Researcher: The target is a DUF600 family protein from Luteimonas, possibly just one domain of it. The site spans helices, strands and adjoining loops, and the binder is a nanobody.

Target sequence: MIPGQDTDLYQRIGEILASVMPARAQRISALATVGDDWSEVSFEFAGDDGKPAHFGFDQHPAQAAGDIGEALIELRKRMSADGSEPWSHCRFDMDRGGKFDLDFDYAPLDV

Starting nanobody: DVQLQASGGGSVQAGGSLRLSCVASQNILFGVPMGWYRQVPGSQRERVALIVLDVPFYAGSVEGRFTISRDNAKNSIYLQMNNLKPEDSAVYYCRAQRGRDYWGQGTQVTVSS

The two are predicted to dock like this:
């Protein structure tokens, strides 16, 4: 089956993650809590030398979090459009080569 | 509740192929993430493949060799495993995320050199 516009959401998230991936990191993760029209996104990093990584001077992490949040709201909408239970949390992991993985969690959102 | 039944495992020489099947007891909607995991005794399960809205994702060690697919009419997912290597030997489990995790009971794959 040929993916429709769903491939563009994954590509968009990957491109945004690449734009904020610190030069020394080997992996970046976006951790998100997502509702119907809102999101909260944060990042984690892993380097190959065990030292903490940080954003570069020319990177824009607050904008990246917002842009990824918009893509995740749309992804969640598409995944629940057929009546499936909407997920509440997700983790996008990406390595330096651009290969990424997904994981979803359906725990209820806190009040 | 969803019950998942994995099958299609077996013994094969390196370079060979196998196709795993996972049949769900209920209709699995398109929005339900489905995947294949494998486990060697003494290790944690590792994800091999995931399919989300018909977009596949693969572990680096199997990319180019394995293909996950979904047949909604048969409530099934499949894993086509080509060019098998001894390090692919494991119990393979299917997973469905339908509000929570559901796991199959596993099917053994053994690849001999």
């Amino acid at each position: 089956m040929i993916p429709g516009q769903d491939t563009d959401l994954y590509q968009r998230i990957g491109e945004i993650l690449a734009s904020v991936m610190p030069a020394r990191a080997q992996r970046i993760s976006a951790l998100a809590t997502v509702g119907d029209d809102w999101s909260e996104v944060s990042f984690e990093f892993a380097g190959d030398d065990g030292k903490p990584a940080h954003f570069g001077f020319d990177q824009h992490p607050a904008q990246a979090a917002g842009d990824i949040g918009e893509a995740l709201i749309e992804l969640r909408k598409r995944m629940s459009a057929d009546g499936s239970e909407p997920w509440s949390h997700c983790r996008f992991d990406m390595d330096r080569g651009g290969k990424f993985d997904l994981d979803f969690d359906y725990a209820p959102l806190d009040v | 509740d969803v019950q998942l039944q994995a099958s299609g495992g077996g013994s094969v020489q390196a370079g060979g192929s196998l196709r795993l099947s996972c049949v769900a007891s209920q209709n699995i909607l398109f929005g339900v993430p489905m995947g294949w995991y494998r486990q060697v005794p003494g290790s944690q399960r590792e994800r091999v493949a995931l399919i989300v809205l018909d977009v596949p994702f693969y572990a680096g060690s199997v990319e180019g060799r394995f293909t996950i697919s979904r047949d909604n009419a048969k409530n099934s997912i499949y894993l086509q495993m080509n060019n098998l290597k001894p390090e692919d030997s494991a119990v393979y489990y299917c997973r469905a995320q339908r509000g929570r995790d559901y796991w199959g009971q596993g099917t053994q794959v053994t690849v001999s050199s």

Modeller: All structures and outcomes here are computed predictions, not measurements. Numbering runs sequentially along each chain, without an antibody scheme. Each candidate is made from, and compared with, the best design so far, called the parent.

Researcher: What does Val52→Leu in the nanobody's CDR2 do?

Modeller: It ranks far lower, so valine stays. Val52 nestles among target Tyr10, Met79, Leu102 and Phe104. The longer leucine may overcrowd this hydrophobic patch, though there is no reliable model of its complex to confirm that.

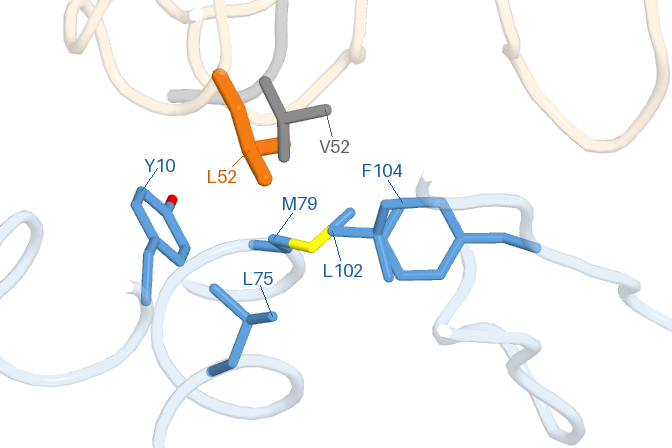
Val52→Leu beside target Tyr10, Met79, Leu102 and Phe104, with the old side chain gray, the new orange and target residues blue. Here and below, any dashes link polar atoms that lie close in one sampled model; the discussion ignores those that don't recur across predictions.

Researcher: And Leu29→His in CDR1 with Phe57→Tyr in CDR2?

Modeller: The pair ranks far lower and is dropped. In the parent, Leu29 touches target Asp82 and Ser84, while Phe57 lies against target Tyr10, Phe100 and Leu102. Burying a new hydroxyl there could be costly, but the candidate's placement is uncertain and either substitution could be responsible.

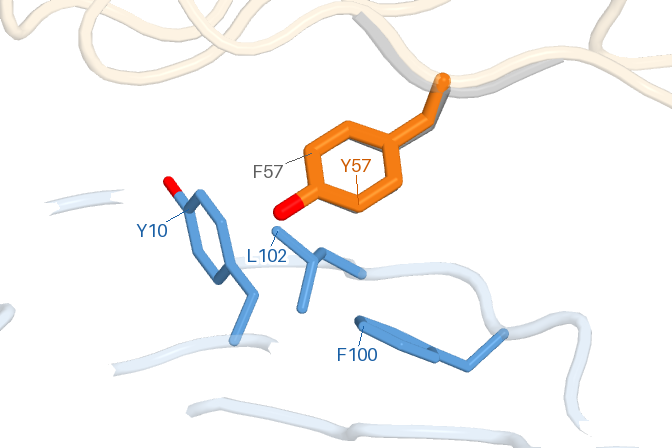
Phe57→Tyr, overlaid on the parent's pose, near target Tyr10, Phe100 and Leu102.

Researcher: How about Phe30→Tyr in CDR1?

Modeller: This ranks higher and becomes the parent. The backbone hydrogen bond to target Asp82 remains, while tyrosine adds contact with target Met1 and a hydrogen bond to Asp6. Its hydroxyl plausibly suits that acidic neighbour.

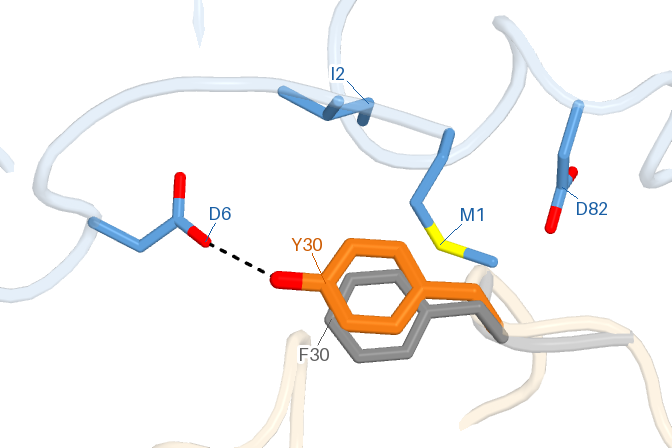
Phe30→Tyr with target Met1, Asp6 and Asp82.

Researcher: What of Val32→Ser in CDR1 plus Gln97→Leu in CDR3?

Modeller: Together they rank lower, and neither is kept. Either residue at 32 only grazes target Ser84. Leu97 rests against target Phe104 and Tyr106, but Gln97's hydrogen bonds to them disappear. That loss may matter, though the two substitutions' effects cannot be separated.

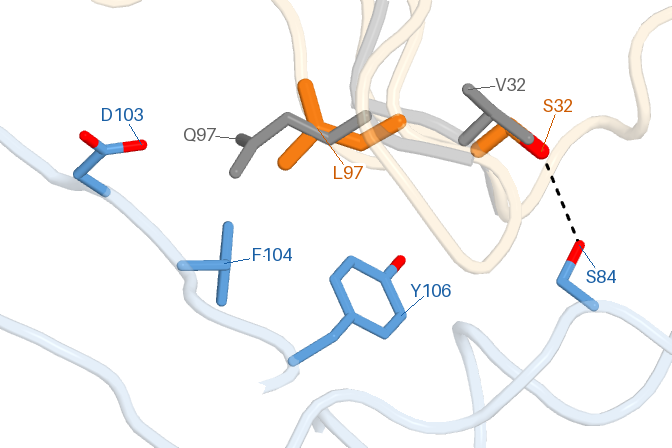
Gln97→Leu and Val32→Ser with target Ser84, Phe104 and Tyr106.

Researcher: Suppose we combine Tyr30→Asp, Gly31→Asn, Leu53→Gly and Gly99→Ser, across all three CDRs?

Modeller: That ranks far lower, with no dependable complex, so the parent stands. Its Tyr30 and Gly31 backbones bond to target Asp82, Leu53 covers target Asp6, Arg78 and Met79, and Gly99 is peripheral. Aspartate might be repelled by the acidic surface, and glycine at 53 leaves no side chain for packing.

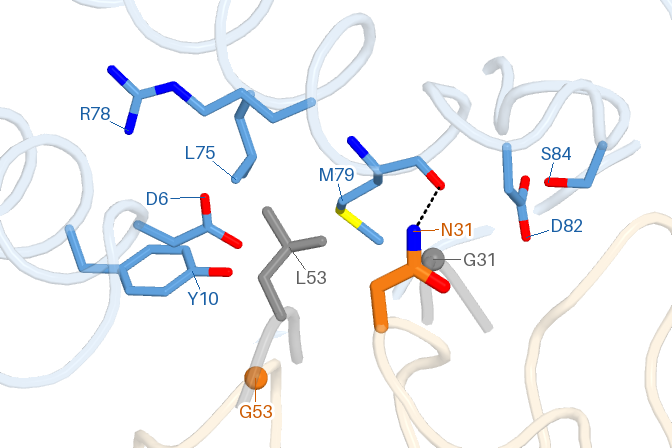
Gly31→Asn and Leu53→Gly with target Asp6, Arg78, Met79 and Asp82.

Researcher: And Leu29→Ser with Val52→Ile and Val55→Phe in CDR2?

Modeller: The ranking is about level, so the parent remains. Ser29 exchanges packing for a hydrogen bond to target Ser84. Ile52 adds target Leu102 but loses the backbone bond to Tyr10. Phe55 leaves target Asp6, keeps Tyr10 and reaches Thr7 and Phe100. Nanobody Leu50 and Gln97 lose some packing, so gains and losses may cancel.

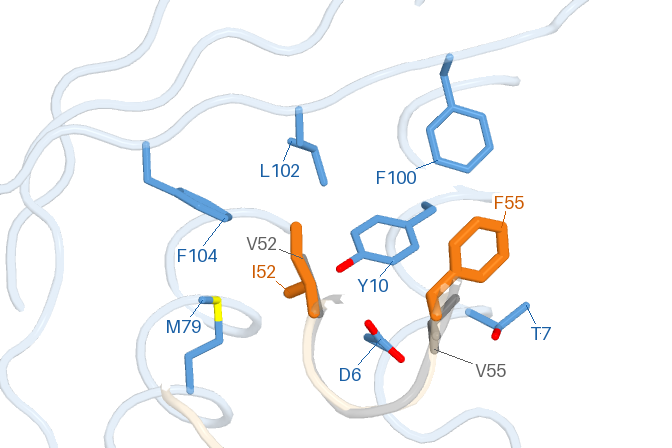
Val52→Ile and Val55→Phe with target Thr7, Tyr10, Met79, Phe100 and Leu102.

Researcher: What about Val55→Phe, Tyr58→Thr, Gln97→Leu and Arg98→Pro?

Modeller: The candidate ranks higher, and all four carry forward. Phe55 again spans target Thr7, Tyr10 and Phe100, a largely aromatic surface. Nanobody positions 58 and 98 previously lacked stable contacts; now Thr58 hydrogen-bonds to target Lys99, and Pro98 joins Leu97 against target Tyr106. Together these may outweigh Gln97's lost hydrogen bonds.

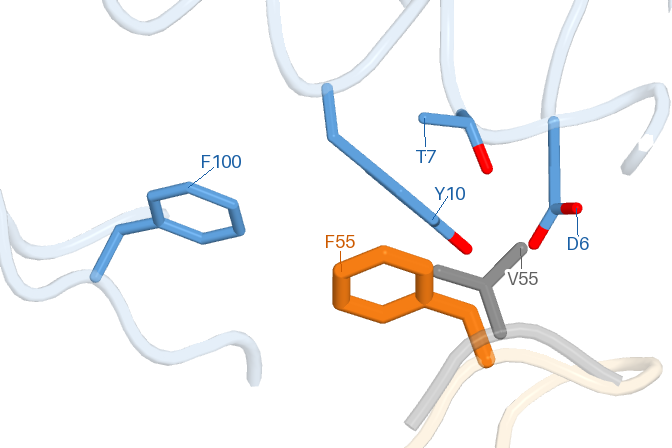
Val55→Phe with target Asp6, Thr7, Tyr10 and Phe100.

Researcher: How do Leu29→Phe, Gly31→Tyr, Val52→Pro and Asp54→Glu fare?

Modeller: They rank far lower and are discarded. The parent's Leu29 and Gly31 meet target Asp82, Val52 sits against target Met79 and Phe104, and Asp54 skims target Asp6. Replacing glycine or introducing proline could distort the loops, but no trustworthy pose emerges to show it.

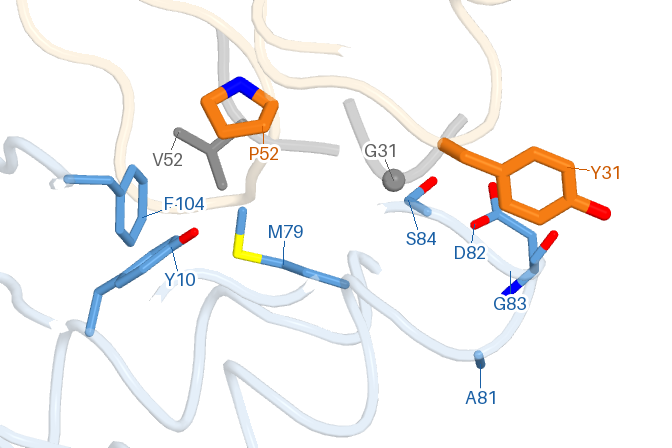
Val52→Pro and Gly31→Tyr, overlaid on the parent's pose, near target Met79, Asp82 and Phe104.

Researcher: And Leu29→Pro, Val32→Arg and Phe55→Ser?

Modeller: This set ranks higher, giving a new parent. Ser55 gives up target Thr7 and Phe100, retains Tyr10 and hydrogen-bonds to Asp6, which may compensate. Pro29 touches target Asp82 more lightly than leucine did, and position 32 still only brushes target Ser84. The contacts don't clearly explain the gain.

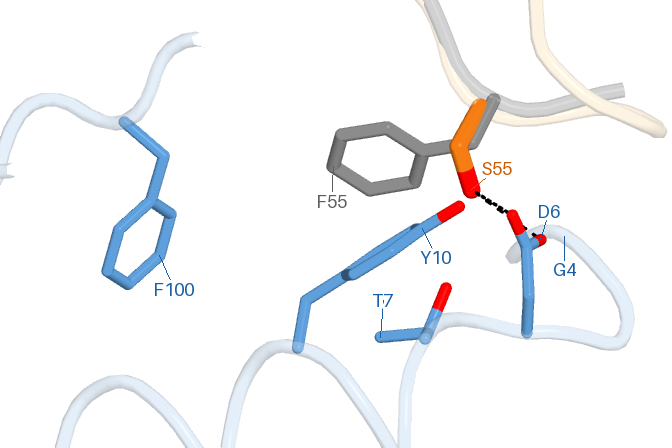
Phe55→Ser with target Asp6, Thr7, Tyr10 and Phe100.

Researcher: What happens with Tyr30→Phe and Ser55→Val?

Modeller: They rank lower, leaving the parent in place. Position 30 now makes only its backbone bond to target Asp82, whichever ring it carries. Val55 touches target Asp6 and Tyr10 without serine's hydrogen bond, perhaps a poorer match for the carboxylate.

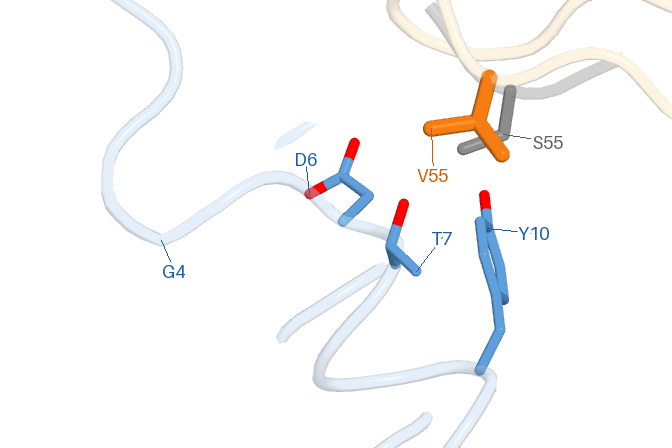
Ser55→Val with target Asp6, Thr7 and Tyr10.

Researcher: And Leu53→Arg with Ser55→Phe?

Modeller: The pair ranks higher and is adopted. Arg53 preserves leucine's packing against target Asp6, Arg78 and Met79, adding a salt bridge to Asp6 and hydrogen bonds to Gln5 and the Arg78 backbone. Its long, positively tipped side chain seems suited to this mixed surface. Phe55 trades the bond to target Asp6 for Thr7 and Phe100. Together they apparently offset nanobody Asp54 approaching the like-charged Asp6.

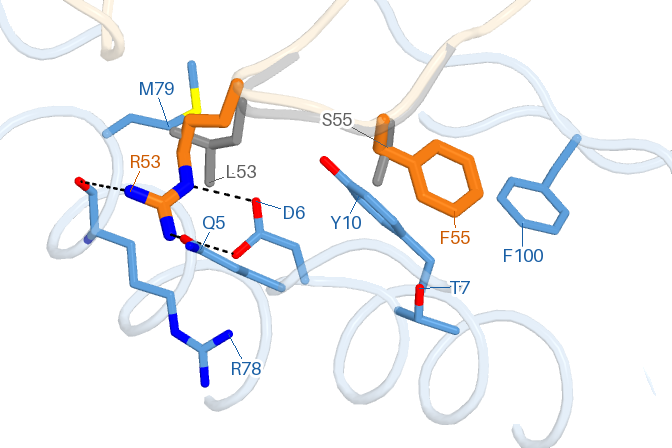
Leu53→Arg and Ser55→Phe with target Gln5, Asp6, Tyr10, Arg78 and Phe100.

Researcher: What about Pro29→Ser, Phe55→Ile and Leu97→Val?

Modeller: That ranks lower and is set aside. Ser29 gains hydrogen bonds to target Asp82 and Ser84, but Ile55 exchanges target Thr7 and Phe100 for Asp6, and Val97 hardly reaches target Tyr106. Reduced packing by the smaller side chains may be the cost.

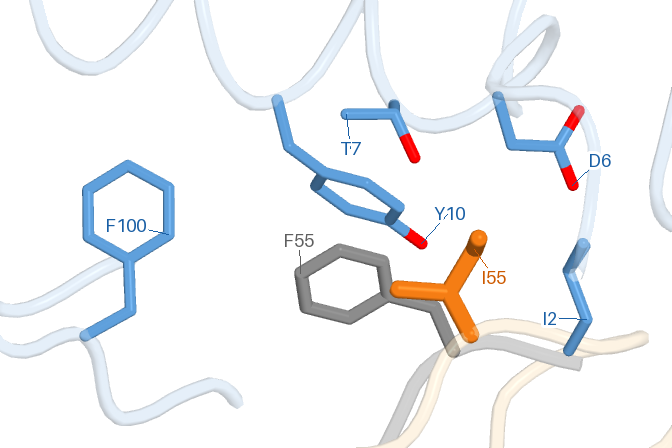
Phe55→Ile with target Asp6, Thr7, Tyr10 and Phe100.

Researcher: And Leu50→Asn in CDR2 with Leu97→Thr?

Modeller: This candidate ranks far lower, so both leucines stay. Thr97 still meets target Tyr106. Asn50 abandons leucine's contact with target Phe104 and bonds to the Leu102 backbone, while nanobody Arg47 loses its own bond there. Asparagine may both weaken hydrophobic packing and displace an existing partner.

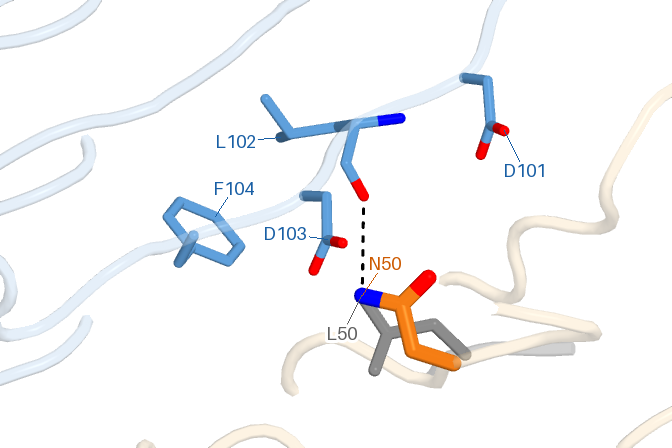
Leu50→Asn with target Asp101, Leu102, Asp103 and Phe104.

Researcher: How about Pro29→Leu, Tyr30→Pro and Leu97→Met?

Modeller: They rank far lower and aren't retained. The parent's Pro29 is marginal, Tyr30 bonds through its backbone to target Asp82, and Leu97 meets target Tyr106. Proline lacks an amide hydrogen and restricts the backbone, so it might disrupt that bond, but the complex is too uncertain to tell.

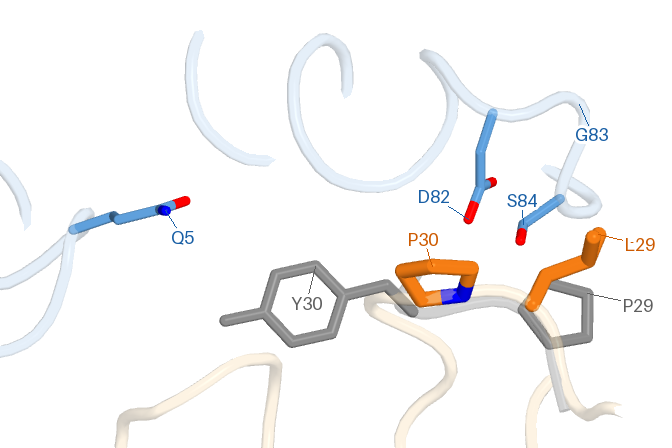
Pro29→Leu and Tyr30→Pro, overlaid on the parent's pose, near target Asp82, Gly83 and Ser84.

Researcher: What of Pro29→Arg, Tyr30→Lys, Phe57→Ile and Thr58→Tyr?

Modeller: The rank is essentially unchanged, and the parent is kept. Lys30 and Tyr58 preserve backbone bonds to target Asp82 and Lys99. Ile57 loses target Tyr10, and Arg53 loses packing against target Asp6. Meanwhile, Arg29 and Arg32 gain hydrogen bonds to target Asp82 and Ser84, respectively, possibly balancing those losses.

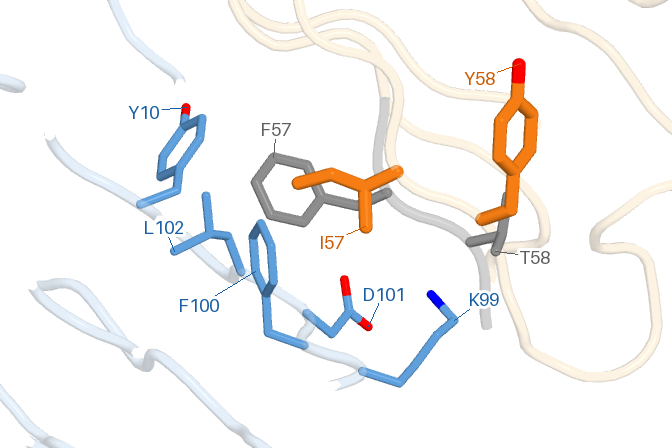
Phe57→Ile and Thr58→Tyr with target Tyr10, Lys99, Phe100 and Leu102.

Researcher: And Tyr30→Asp with Arg53→Leu?

Modeller: These rank far lower, so the parent holds. Asp30 keeps the backbone bond to target Asp82, but brings negative charge near it. Leu53 retains packing while losing arginine's hydrogen bonds and salt bridge to target Asp6. Either change in charge could contribute.

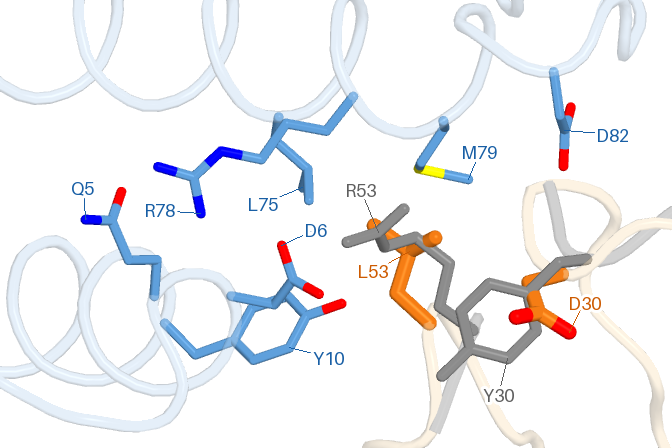
Arg53→Leu and Tyr30→Asp with target Gln5, Asp6, Arg78 and Asp82.

Researcher: Which design is best overall?

Modeller: The one that introduces Leu53→Arg with Ser55→Phe. It ranks far higher than the start, with a confidently predicted interface. Its accumulated substitutions are Leu29→Pro, Phe30→Tyr, Val32→Arg, Leu53→Arg, Val55→Phe, Tyr58→Thr, Gln97→Leu and Arg98→Pro.

Final sequence: DVQLQASGGGSVQAGGSLRLSCVASQNIPYGRPMGWYRQVPGSQRERVALIVRDFPFTAGSVEGRFTISRDNAKNSIYLQMNNLKPEDSAVYYCRALPGRDYWGQGTQVTVSS

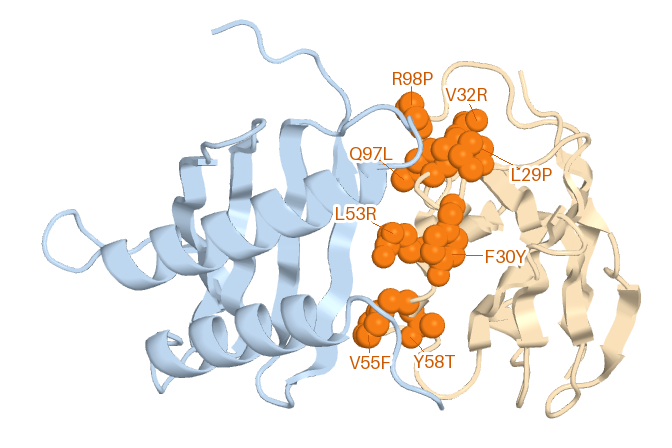
The final complex, with the target pale blue, the nanobody pale orange and side chains differing from the start as orange spheres.

Researcher: So what does this target want from a binder?

Modeller: The predictions favor a hydrophobic centre: nanobody Pro33, Leu50 and Val52 over the target's Met79 and Phe104 patch, and Phe55 and Phe57 against target Tyr10 and Phe100. A hydrogen-bonding serine also appears workable at 55. Leu97 and Pro98 cover target Tyr106.

Around that centre, they favor complementary polar contacts: Arg53 facing target Asp6, framework Arg47 pairing with target Asp101 and Asp103, and backbone bonds from Tyr30 and Gly31 to target Asp82 and from Thr58 to target Lys99.

In the nanobody, they argue against leucine at 52. Less certainly, because these substitutions come in groups, they disfavor aspartate at 30, proline at 30 or 52, replacing Gly31, asparagine at 50, tyrosine at 57 and giving up Arg53.